Interviewer: A phenylalanine sits in a loop of this site, with histidines and an aspartate nearby. It belongs to our target, phosphoglycerate mutase from Paenibacillus, and facing it is a helical minibinder of 86 residues.

The target sequence is: MNMTGTGINQPPAEMVNQLQQGGYVLYFRHAQPAETSGDPGLSAEGQEKAALLGNWMREQNIKLSLPVLTSPTHRTQETGKAAFQSIRVEEALAHMDTLFMENPAGEAMVMKTRLVSLLESIPSESTNTVLVAHSFSFNNQIKARPYLGLILLKPKGEGQGYEIADAFDF

The starting binder is: MKELEEILKKAANMSYEDAKKYLSKNQNRIYSLLESMLSKEKFEVFKEAAKSLKSKNAYAILFLIVKVLKDAGYEDIADAIEREVF

Modelled complex:
């Protein structure tokens, strides 16, 4: 069977090779949240699938730049903890709207500048940067992803932009 | 309050193209509801931020509205939308 562990999909070999080479920014939507009101953590299924994702990445020898970065919500933090253990809250991931502002001012400019830096920075030494955040579309061509969906971004260096390389729904 | 939540949740469950059209069609109503819920100062800040959004990315607009609702103390509505959509 081509699936490792019940409940997550496996990307094609070409993408596995890219992840193993490193140099990417991995933008994940959080796993399934609990159905309670407020800012809940993950459902039991969400916890299990996040852990399966993390185990799969380790089994494939995919190197990550740690800590992984999460938005401040409980569901993103719990996703990061369950999959990757080492997390740090990055406030800018709560402000994805600023990425598309033309002339932001004040705090919006600070948030946009931080987001652009995260997306353009080449991670060190064959690692991948991990962002655990929210469903989002970086351009009109890539749909927002489901829970644990990945948008694979290729940074070109600070001030040099980035590309949307691929997407995959785990 | 209930009407705004329903509009935003509906937009969030549409395709990108449909959400863009739906939000544009309902822009006046959304703005009217936000104007009634927010202080004058916060509503003007929202309008300026909304004008700066390049290409009217539907997810960026929804993200902005959720942030504005949280800042204004409408956390229950904002959290419900954020959890379901984002």
């Amino acid at each position: 069977m081509n699936m490792t562990g019940t409940g997550i999909n496996q990307p094609p070999a070409e993408m596995v090779n890219q992840l193993q080479q490193g140099g990417y920014v991995l933008y994940f939507r959080h796993a399934q949240p609990a159905e309670t009101s407020g800012d809940p953590g993950l459902s039991a299924e969400g916890q299990e699938k996040a852990a399966l994702l993390g185990n799969w990445m380790r089994e494939q020898n995919i190197k990550l730049s740690l800590p992984v970065l999460t938005s401040p919500t409980h569901r993103t933090q719990e996703t990061g903890k369950a999959a990757f253990q080492s997390i740090r809250v990055e406030e800018a991931l709560a402000h994805m709207d600023t990425l598309f502002m033309e002339n932001p001012a004040g705090e919006a400019m600070v948030m946009k500048t931080r987001l652009v830096s995260l997306l353009e920075s080449i991670p060190s030494e064959s690692t991948n940067t991990v962002l655990v955040a929210h469903s989002f579309s970086f351009n009109n061509q890539i749909k927002a992803r489901p829970y644990l969906g990945l948008i694979l971004l290729k940074p070109k260096g600070e001030g040099q932009g980035y590309e949307i390389a691929d997407a995959f729904d785990f | 309050m209930k009407e705004l939540e329903e509009i935003l949740k509906k937009a969030a469950n549409m395709s990108y193209e449909d959400a863009k059209k739906y939000l544009s069609k309902n822009q006046n109503r959304i703005y009217s509801l936000l104007e009634s819920m927010l202080s004058k100062e916060k509503f003007e800040v929202f309008k300026e931020a909304a004008k700066s959004l390049k290409s009217k990315n539907a997810y960026a607009i929804l993200f902005l509205i959720v942030k504005v609702l949280k800042d204004a103390g409408y956390e229950d509505i904002a959290d419900a939308i954020e959890r379901e959509v984002f």

How are its mutants compared?

Designer: Each is made from the best design so far, the baseline, and judged against it. All structures, and all verdicts of better, worse or unchanged binding, are computed rather than measured.

Interviewer: What does Leu64Val do, in the binder's fourth helix?

Designer: It is predicted to bind worse. Leu64 rests against the target's Asp97, and with valine the binder has no reliable placement. Valine is shorter and less suited to a helix, so lost reach or a less stable helix may be responsible. Leucine stays.

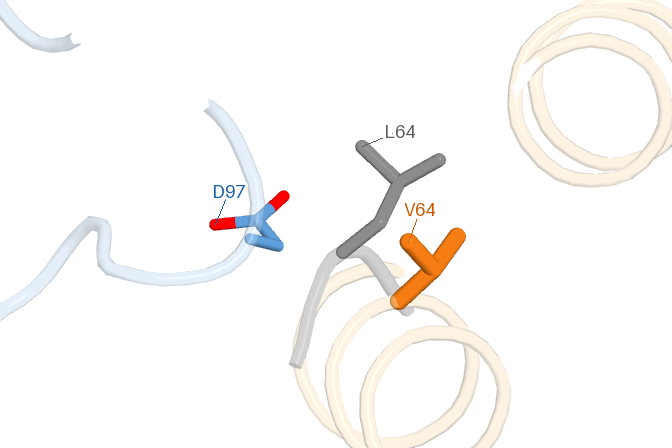
Leu64Val beside target Asp97, with the old side chain in gray, the new one in orange and the target in blue. Here and below, any dashes link polar atoms that lie close in one sampled model; the text follows the consensus of the predictions, so the two can differ.

Interviewer: And Asn57Ile together with Lys67Gln?

Designer: The pair underperforms in silico and is dropped. Asn57, in a binder loop, touches target Phe100 and hydrogen-bonds to the backbone of Ser137. Lys67, in the fourth helix, hydrogen-bonds to target His95 and forms a salt bridge with Asp97. Isoleucine's side chain cannot hydrogen-bond and glutamine has no charge, so either could hurt, but the mutant's pose is too uncertain to tell.

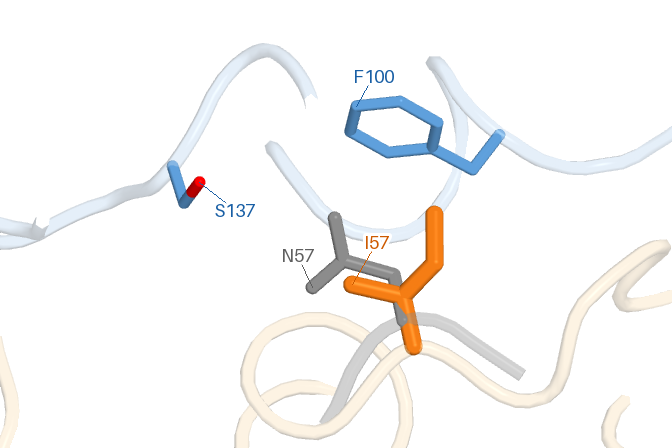
Asn57Ile near target Phe100 and Ser137, with the mutant overlaid on the baseline pose.

Interviewer: Suppose Asn57Arg comes with Arg83Gln.

Designer: That is a predicted loss, so neither is kept. Arg83, in the binder's fifth helix, lies against target Pro33 and Ser37 and hydrogen-bonds to the backbone of Thr36 and Gly38. Glutamine may be too short for that job, while arginine could crowd Asn57's place by target Phe100. No dependable complex emerges, and the effects cannot be separated.

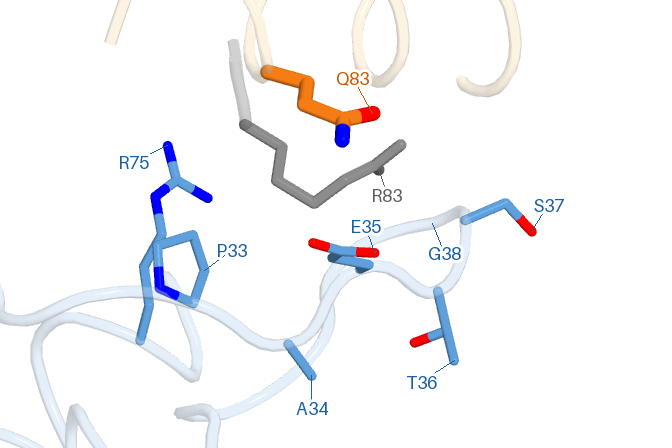
Arg83Gln by target Pro33 through Gly38 and Arg75, with the mutant overlaid on the baseline pose.

Interviewer: What about Lys67Gln alone?

Designer: It is inferior by the score. Its position on the target is unresolved, but glutamine cannot replace lysine's salt bridge to target Asp97. Since it can still hydrogen-bond, I infer that the positive charge matters here. The starting design remains the baseline.

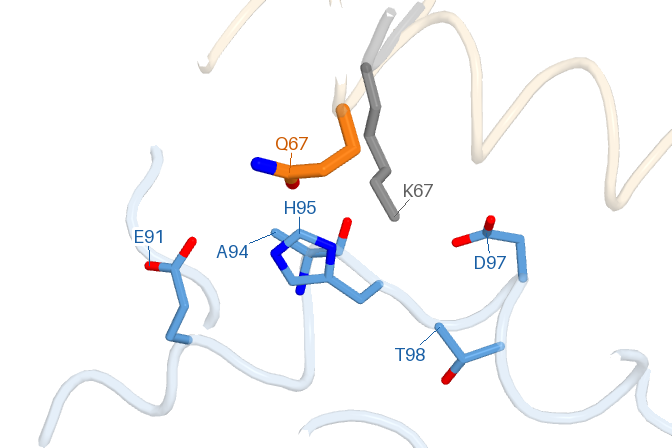
Lys67Gln with target Glu91, His95 and Asp97.

Interviewer: How do Phe63Lys and Leu64Asn fare together?

Designer: This mutant is predicted to bind worse and is set aside. The binder's Phe63, in the fourth helix, nestles among target Ala94, His95, Met96, Asp97 and His134, with the binder's Leu64 alongside. Making both polar probably sacrifices hydrophobic packing, although there is no trustworthy pose to confirm that or to single out either mutation.

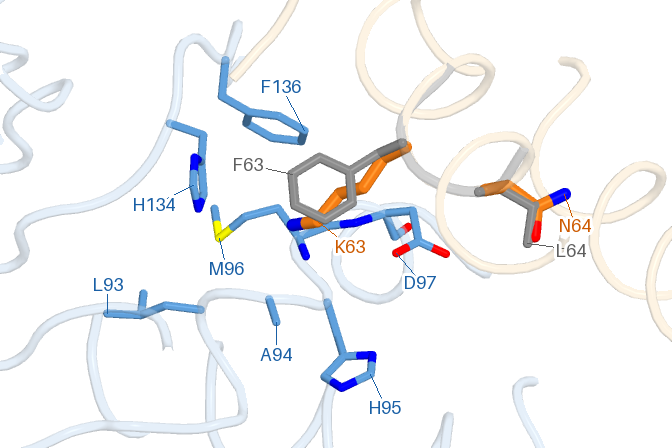
Phe63Lys and Leu64Asn overlaid on the baseline pose, near target Met96, Asp97 and His134.

Interviewer: At the binder's C-terminus, what happens with Phe86Leu?

Designer: It gives a predicted gain and becomes the baseline. Leucine still touches target His134 and keeps the backbone hydrogen bonds to His30, His134 and Ser135, adding one to Arg29. Packing against target Ser135 goes, as do the contacts of binder Ala60 with target Phe100 and binder Phe63 with target His95. This terminal residue holds on largely through its backbone, and a smaller side chain may let it settle more comfortably.

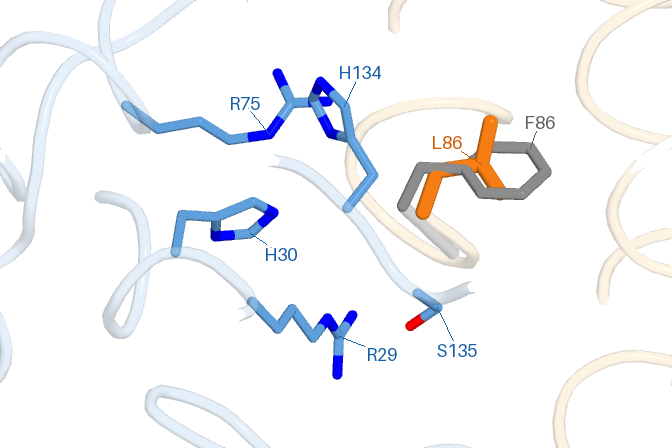
Phe86Leu among target Arg29, His30, His134 and Ser135.

Interviewer: What if leucine also goes into the fourth helix, as Tyr59Leu and Phe63Leu?

Designer: Together they underperform in silico, and both aromatic residues stay. In the baseline, Tyr59 lies along target Ser135, Phe136, Ser137 and Ala144, while Phe63 meets target Ala94, Met96, Asp97, His134 and Phe136. Leucines may cover those surfaces less well than flat rings do. The mutant cannot be placed with confidence, and neither mutation can be blamed individually.

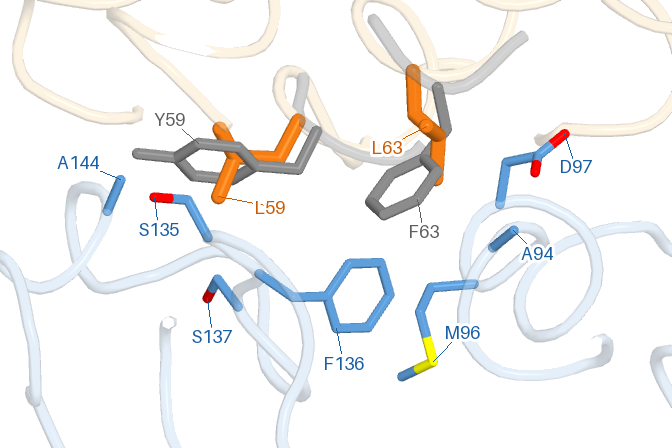
Tyr59Leu and Phe63Leu with target Met96, Asp97, Phe136 and Ala144.

Interviewer: How does Lys67Arg compare?

Designer: It is superior by the score and is carried forward. Arginine keeps the hydrogen bond and packing with target His95 and the salt bridge to Asp97, though it no longer packs against that aspartate. No new contact explains the gain. Its broad, charged guanidinium group may offer better geometry, and a need for charge would fit the loss with glutamine.

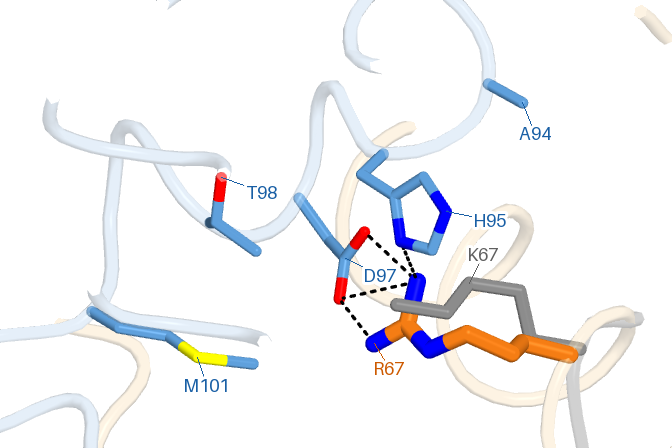
Lys67Arg beside target His95, Asp97 and Thr98.

Interviewer: Take Leu53Met with Ala60Phe.

Designer: That is a large predicted loss, and the baseline stands. Leu53, in a binder loop, contacts target Asp97, Phe100 and Met101, and Ala60, in the fourth helix, sits against that same aspartate. A phenyl ring may not fit where alanine does. However, the mutant finds no convincing pose, and the methionine could contribute too.

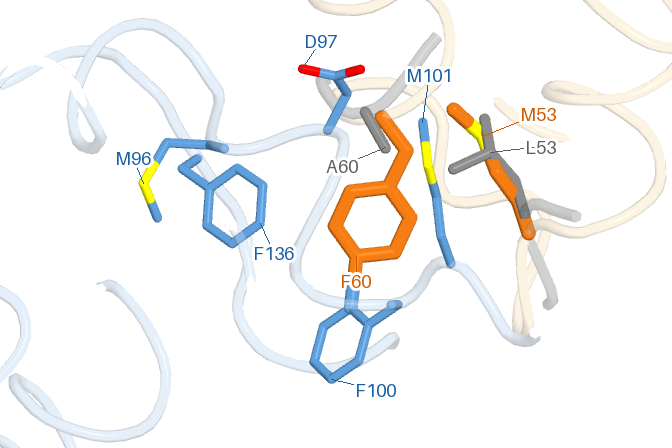
Leu53Met and Ala60Phe near target Asp97, Phe100, Met101 and Phe136.

Interviewer: What does Tyr59Leu do by itself?

Designer: It is predicted to bind worse, so tyrosine is retained. In the current baseline, Tyr59 touches target Ser135, Phe136, Ser137, Ile142 and Ala144, and hydrogen-bonds to the backbone of Ala144. Leucine keeps only the contact with Phe136, which suggests that its short, branched shape cannot follow this stretch of the target.

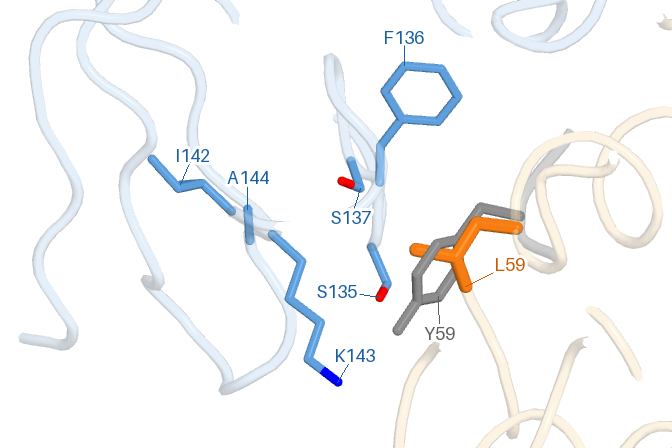
Tyr59Leu with target Ser135 through Ser137 and Ile142 through Ala144.

Interviewer: And Ser52Glu combined with the reversal Leu86Phe?

Designer: The combination is inferior by the score and is discarded. Ser52, in the binder's third helix, touches target Met101 and pairs backbone to backbone with Glu102. Glutamate contacts target Met101 and Asn103 and hydrogen-bonds to the backbones of Glu102 and Asn103. Phe86 has the same partners as leucine. Elsewhere, binder Ala60 and Phe63 regain target Phe100 and His95, while binder Lys54, Tyr59 and Phe63 lose packing with target Glu102, Ser137 and Phe136, respectively. The interface seems to shift, and either mutation could be the cause.

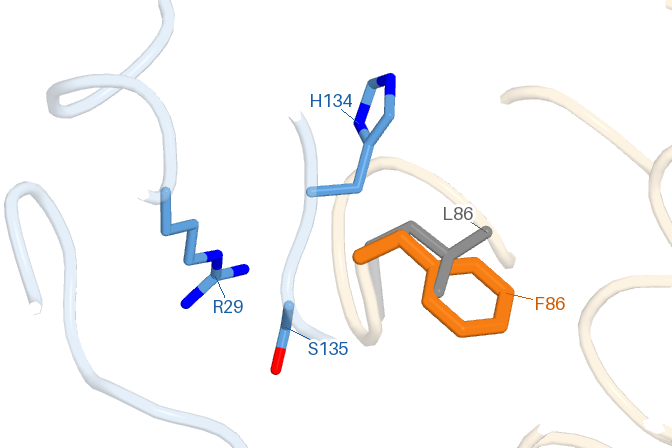
Leu86Phe in the double mutant, with target Arg29, His134 and Ser135.

Interviewer: What comes of Phe63His?

Designer: Predicted binding is about unchanged, so the baseline keeps phenylalanine. Histidine preserves the contacts with target Met96, Asp97, His134 and Phe136 and adds a hydrogen bond to the backbone of Ser135. It gives up target Ala94, and binder Ala60 parts from target Asp97. The polar bond may roughly repay the lost packing.

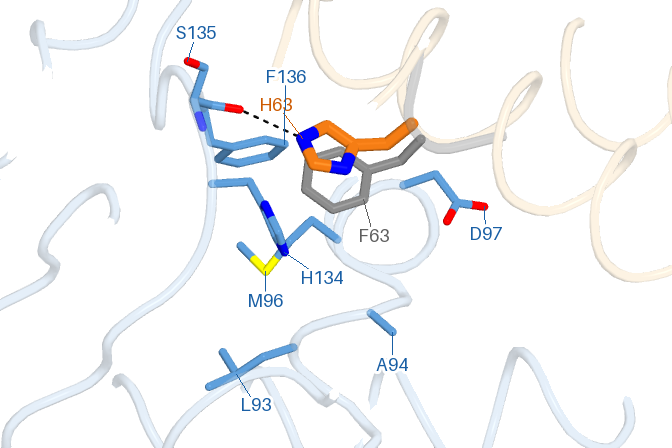
Phe63His among target Ala94, Met96, Asp97, His134, Ser135 and Phe136.

Interviewer: How about Leu86Trp?

Designer: It is predicted to bind far worse, and leucine stays. Leu86 leans on target His134 while its backbone bonds to Arg29, His30 and Ser135. With tryptophan, no clear binding arrangement appears. The bulky indole plausibly keeps the end of the chain from reaching those partners.

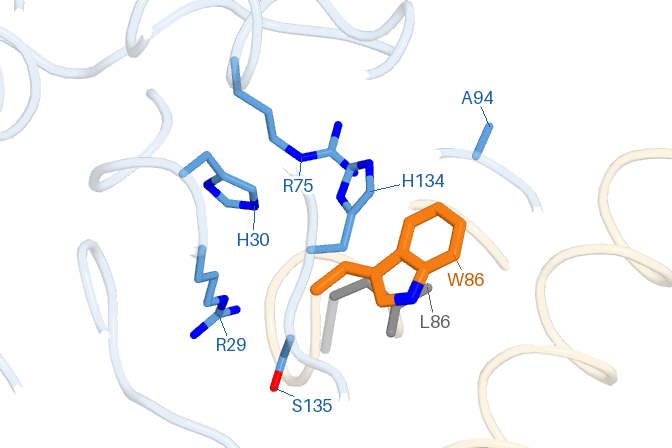
Leu86Trp near target Arg29, His30, His134 and Ser135.

Interviewer: And Leu86Phe with nothing else changed?

Designer: That underperforms in silico and is not kept. The backbone bonds survive, and phenylalanine adds packing against target Ser135. Binder Ala60 and Phe63 again pick up target Phe100 and His95, but binder Tyr59 loses target Ser135 and Phe136, and binder Phe63 also loses Phe136. Extra bulk at the terminus may nudge the fourth helix away from that loop. The predicted order is leucine, then phenylalanine, then tryptophan.

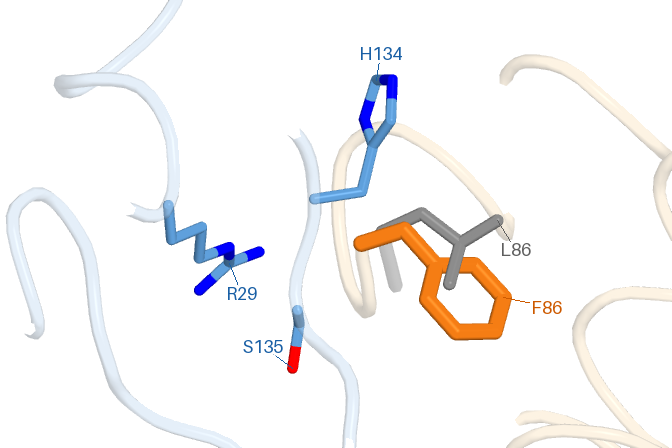
Leu86Phe alone, beside target Arg29, His134 and Ser135.

Interviewer: What is the verdict on Lys51Ser with Leu53Ile?

Designer: The pair outperforms the baseline in silico, and both are adopted. The contacts do not explain why. Position 51, in the binder's third helix, has no persistent contact with the target before or after. Ile53 only grazes target Asp97, Phe100 and Met101, where leucine packs against them. Neither mutation can take sole credit.

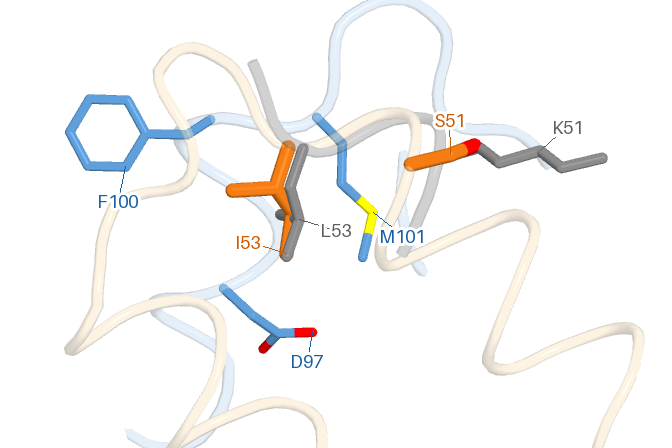
Lys51Ser and Leu53Ile with target Asp97, Phe100 and Met101.

Interviewer: Suppose Tyr16Glu is paired with Phe63His.

Designer: This mutant is predicted to bind better and becomes the baseline. In the binder's second helix, Glu16 still touches target Asn140 but lacks tyrosine's hydrogen bond to it. His63 again trades target Ala94 for a bond to the Ser135 backbone. The backbone of binder Ala12 now bonds to target Lys143, and binder Glu17 meets target Asn140. Meanwhile, binder Asn57 and Leu86 lose hydrogen bonds to target Asn140 and His30, respectively, and binder Ala60 leaves target Asp97. Phe63His alone is neutral on an earlier baseline, so the benefit may come from Glu16 or from the combination.

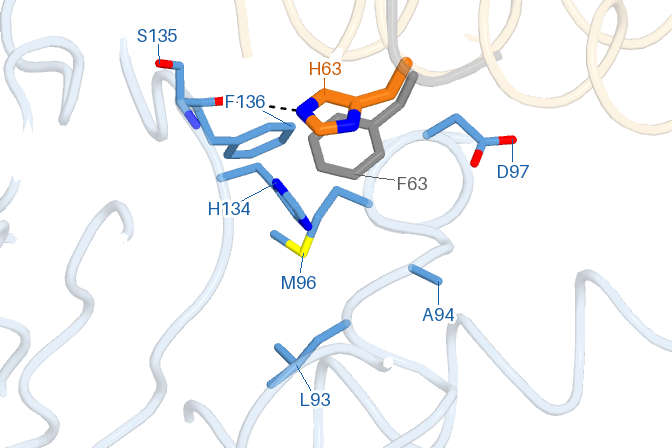
Phe63His in the double mutant, with target Met96, Asp97, His134, Ser135 and Phe136.

Interviewer: What does Tyr59Met do?

Designer: It brings a predicted gain and is kept. Methionine holds tyrosine's contacts with target Ser135, Phe136 and Ser137, losing Lys143. Binder Glu16 gains packing and a hydrogen bond with target Ser137, and binder Ala60 reaches target Phe136, though binder Leu86 loses a backbone hydrogen bond to target Ser135. A flexible, unbranched chain may follow this loop where leucine cannot, while leaving its neighbours more room than tyrosine does.

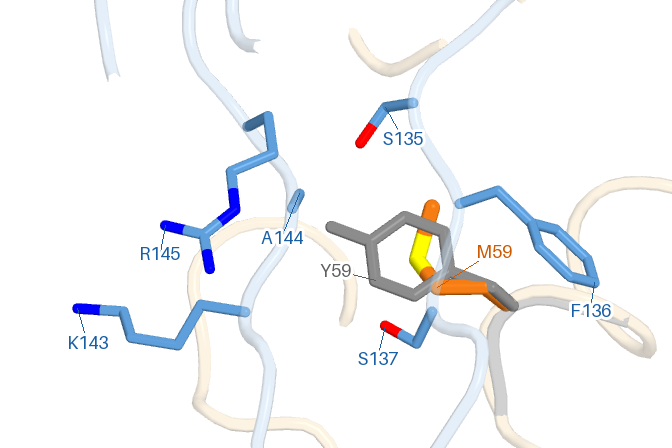
Tyr59Met along target Ser135, Phe136, Ser137 and Lys143.

Interviewer: Which design comes out best overall?

Designer: That one, carrying Tyr16Glu, Lys51Ser, Leu53Ile, Tyr59Met, Phe63His, Lys67Arg and Phe86Leu. It is predicted to bind far better than the start, with a confidently modelled interface.

Its sequence is: MKELEEILKKAANMSEEDAKKYLSKNQNRIYSLLESMLSKEKFEVFKEAASSIKSKNAMAILHLIVRVLKDAGYEDIADAIEREVL

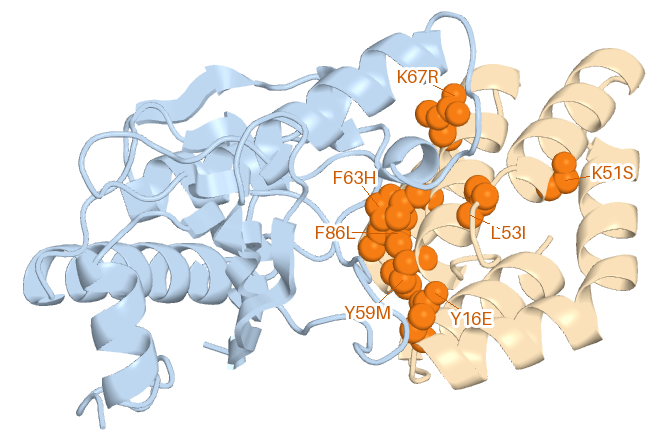
The whole final complex, with the target pale blue, the binder pale orange and side chains that differ from the start as orange spheres.

Interviewer: So what does this target want from a binder?

Designer: The predictions favor a positive charge at binder position 67, preferably arginine, facing target His95 and Asp97. Along the target loop from His134 to Ser137, they favor methionine at binder position 59, a ring such as histidine or phenylalanine at 63, and leucine at 86 with its backbone free to hydrogen-bond. Binder Leu64 rests on target Asp97, and Glu16, favored in company with His63, meets target Ser137 and Asn140.

Around that core, the modelled interface relies on the target's backbone: binder Ser52 and Lys54 pair with it at Glu102 and Phe100, binder Asn57 bonds to it at Ser137, and binder Arg83 at Thr36 and Gly38.

In the binder, the predictions disfavor glutamine at 67, valine at 64, leucine at 59 and aromatic bulk at 86. They also caution against a large residue at 60, a nonaromatic one at 63, or replacing Asn57 or Arg83, though that evidence comes only from paired mutations.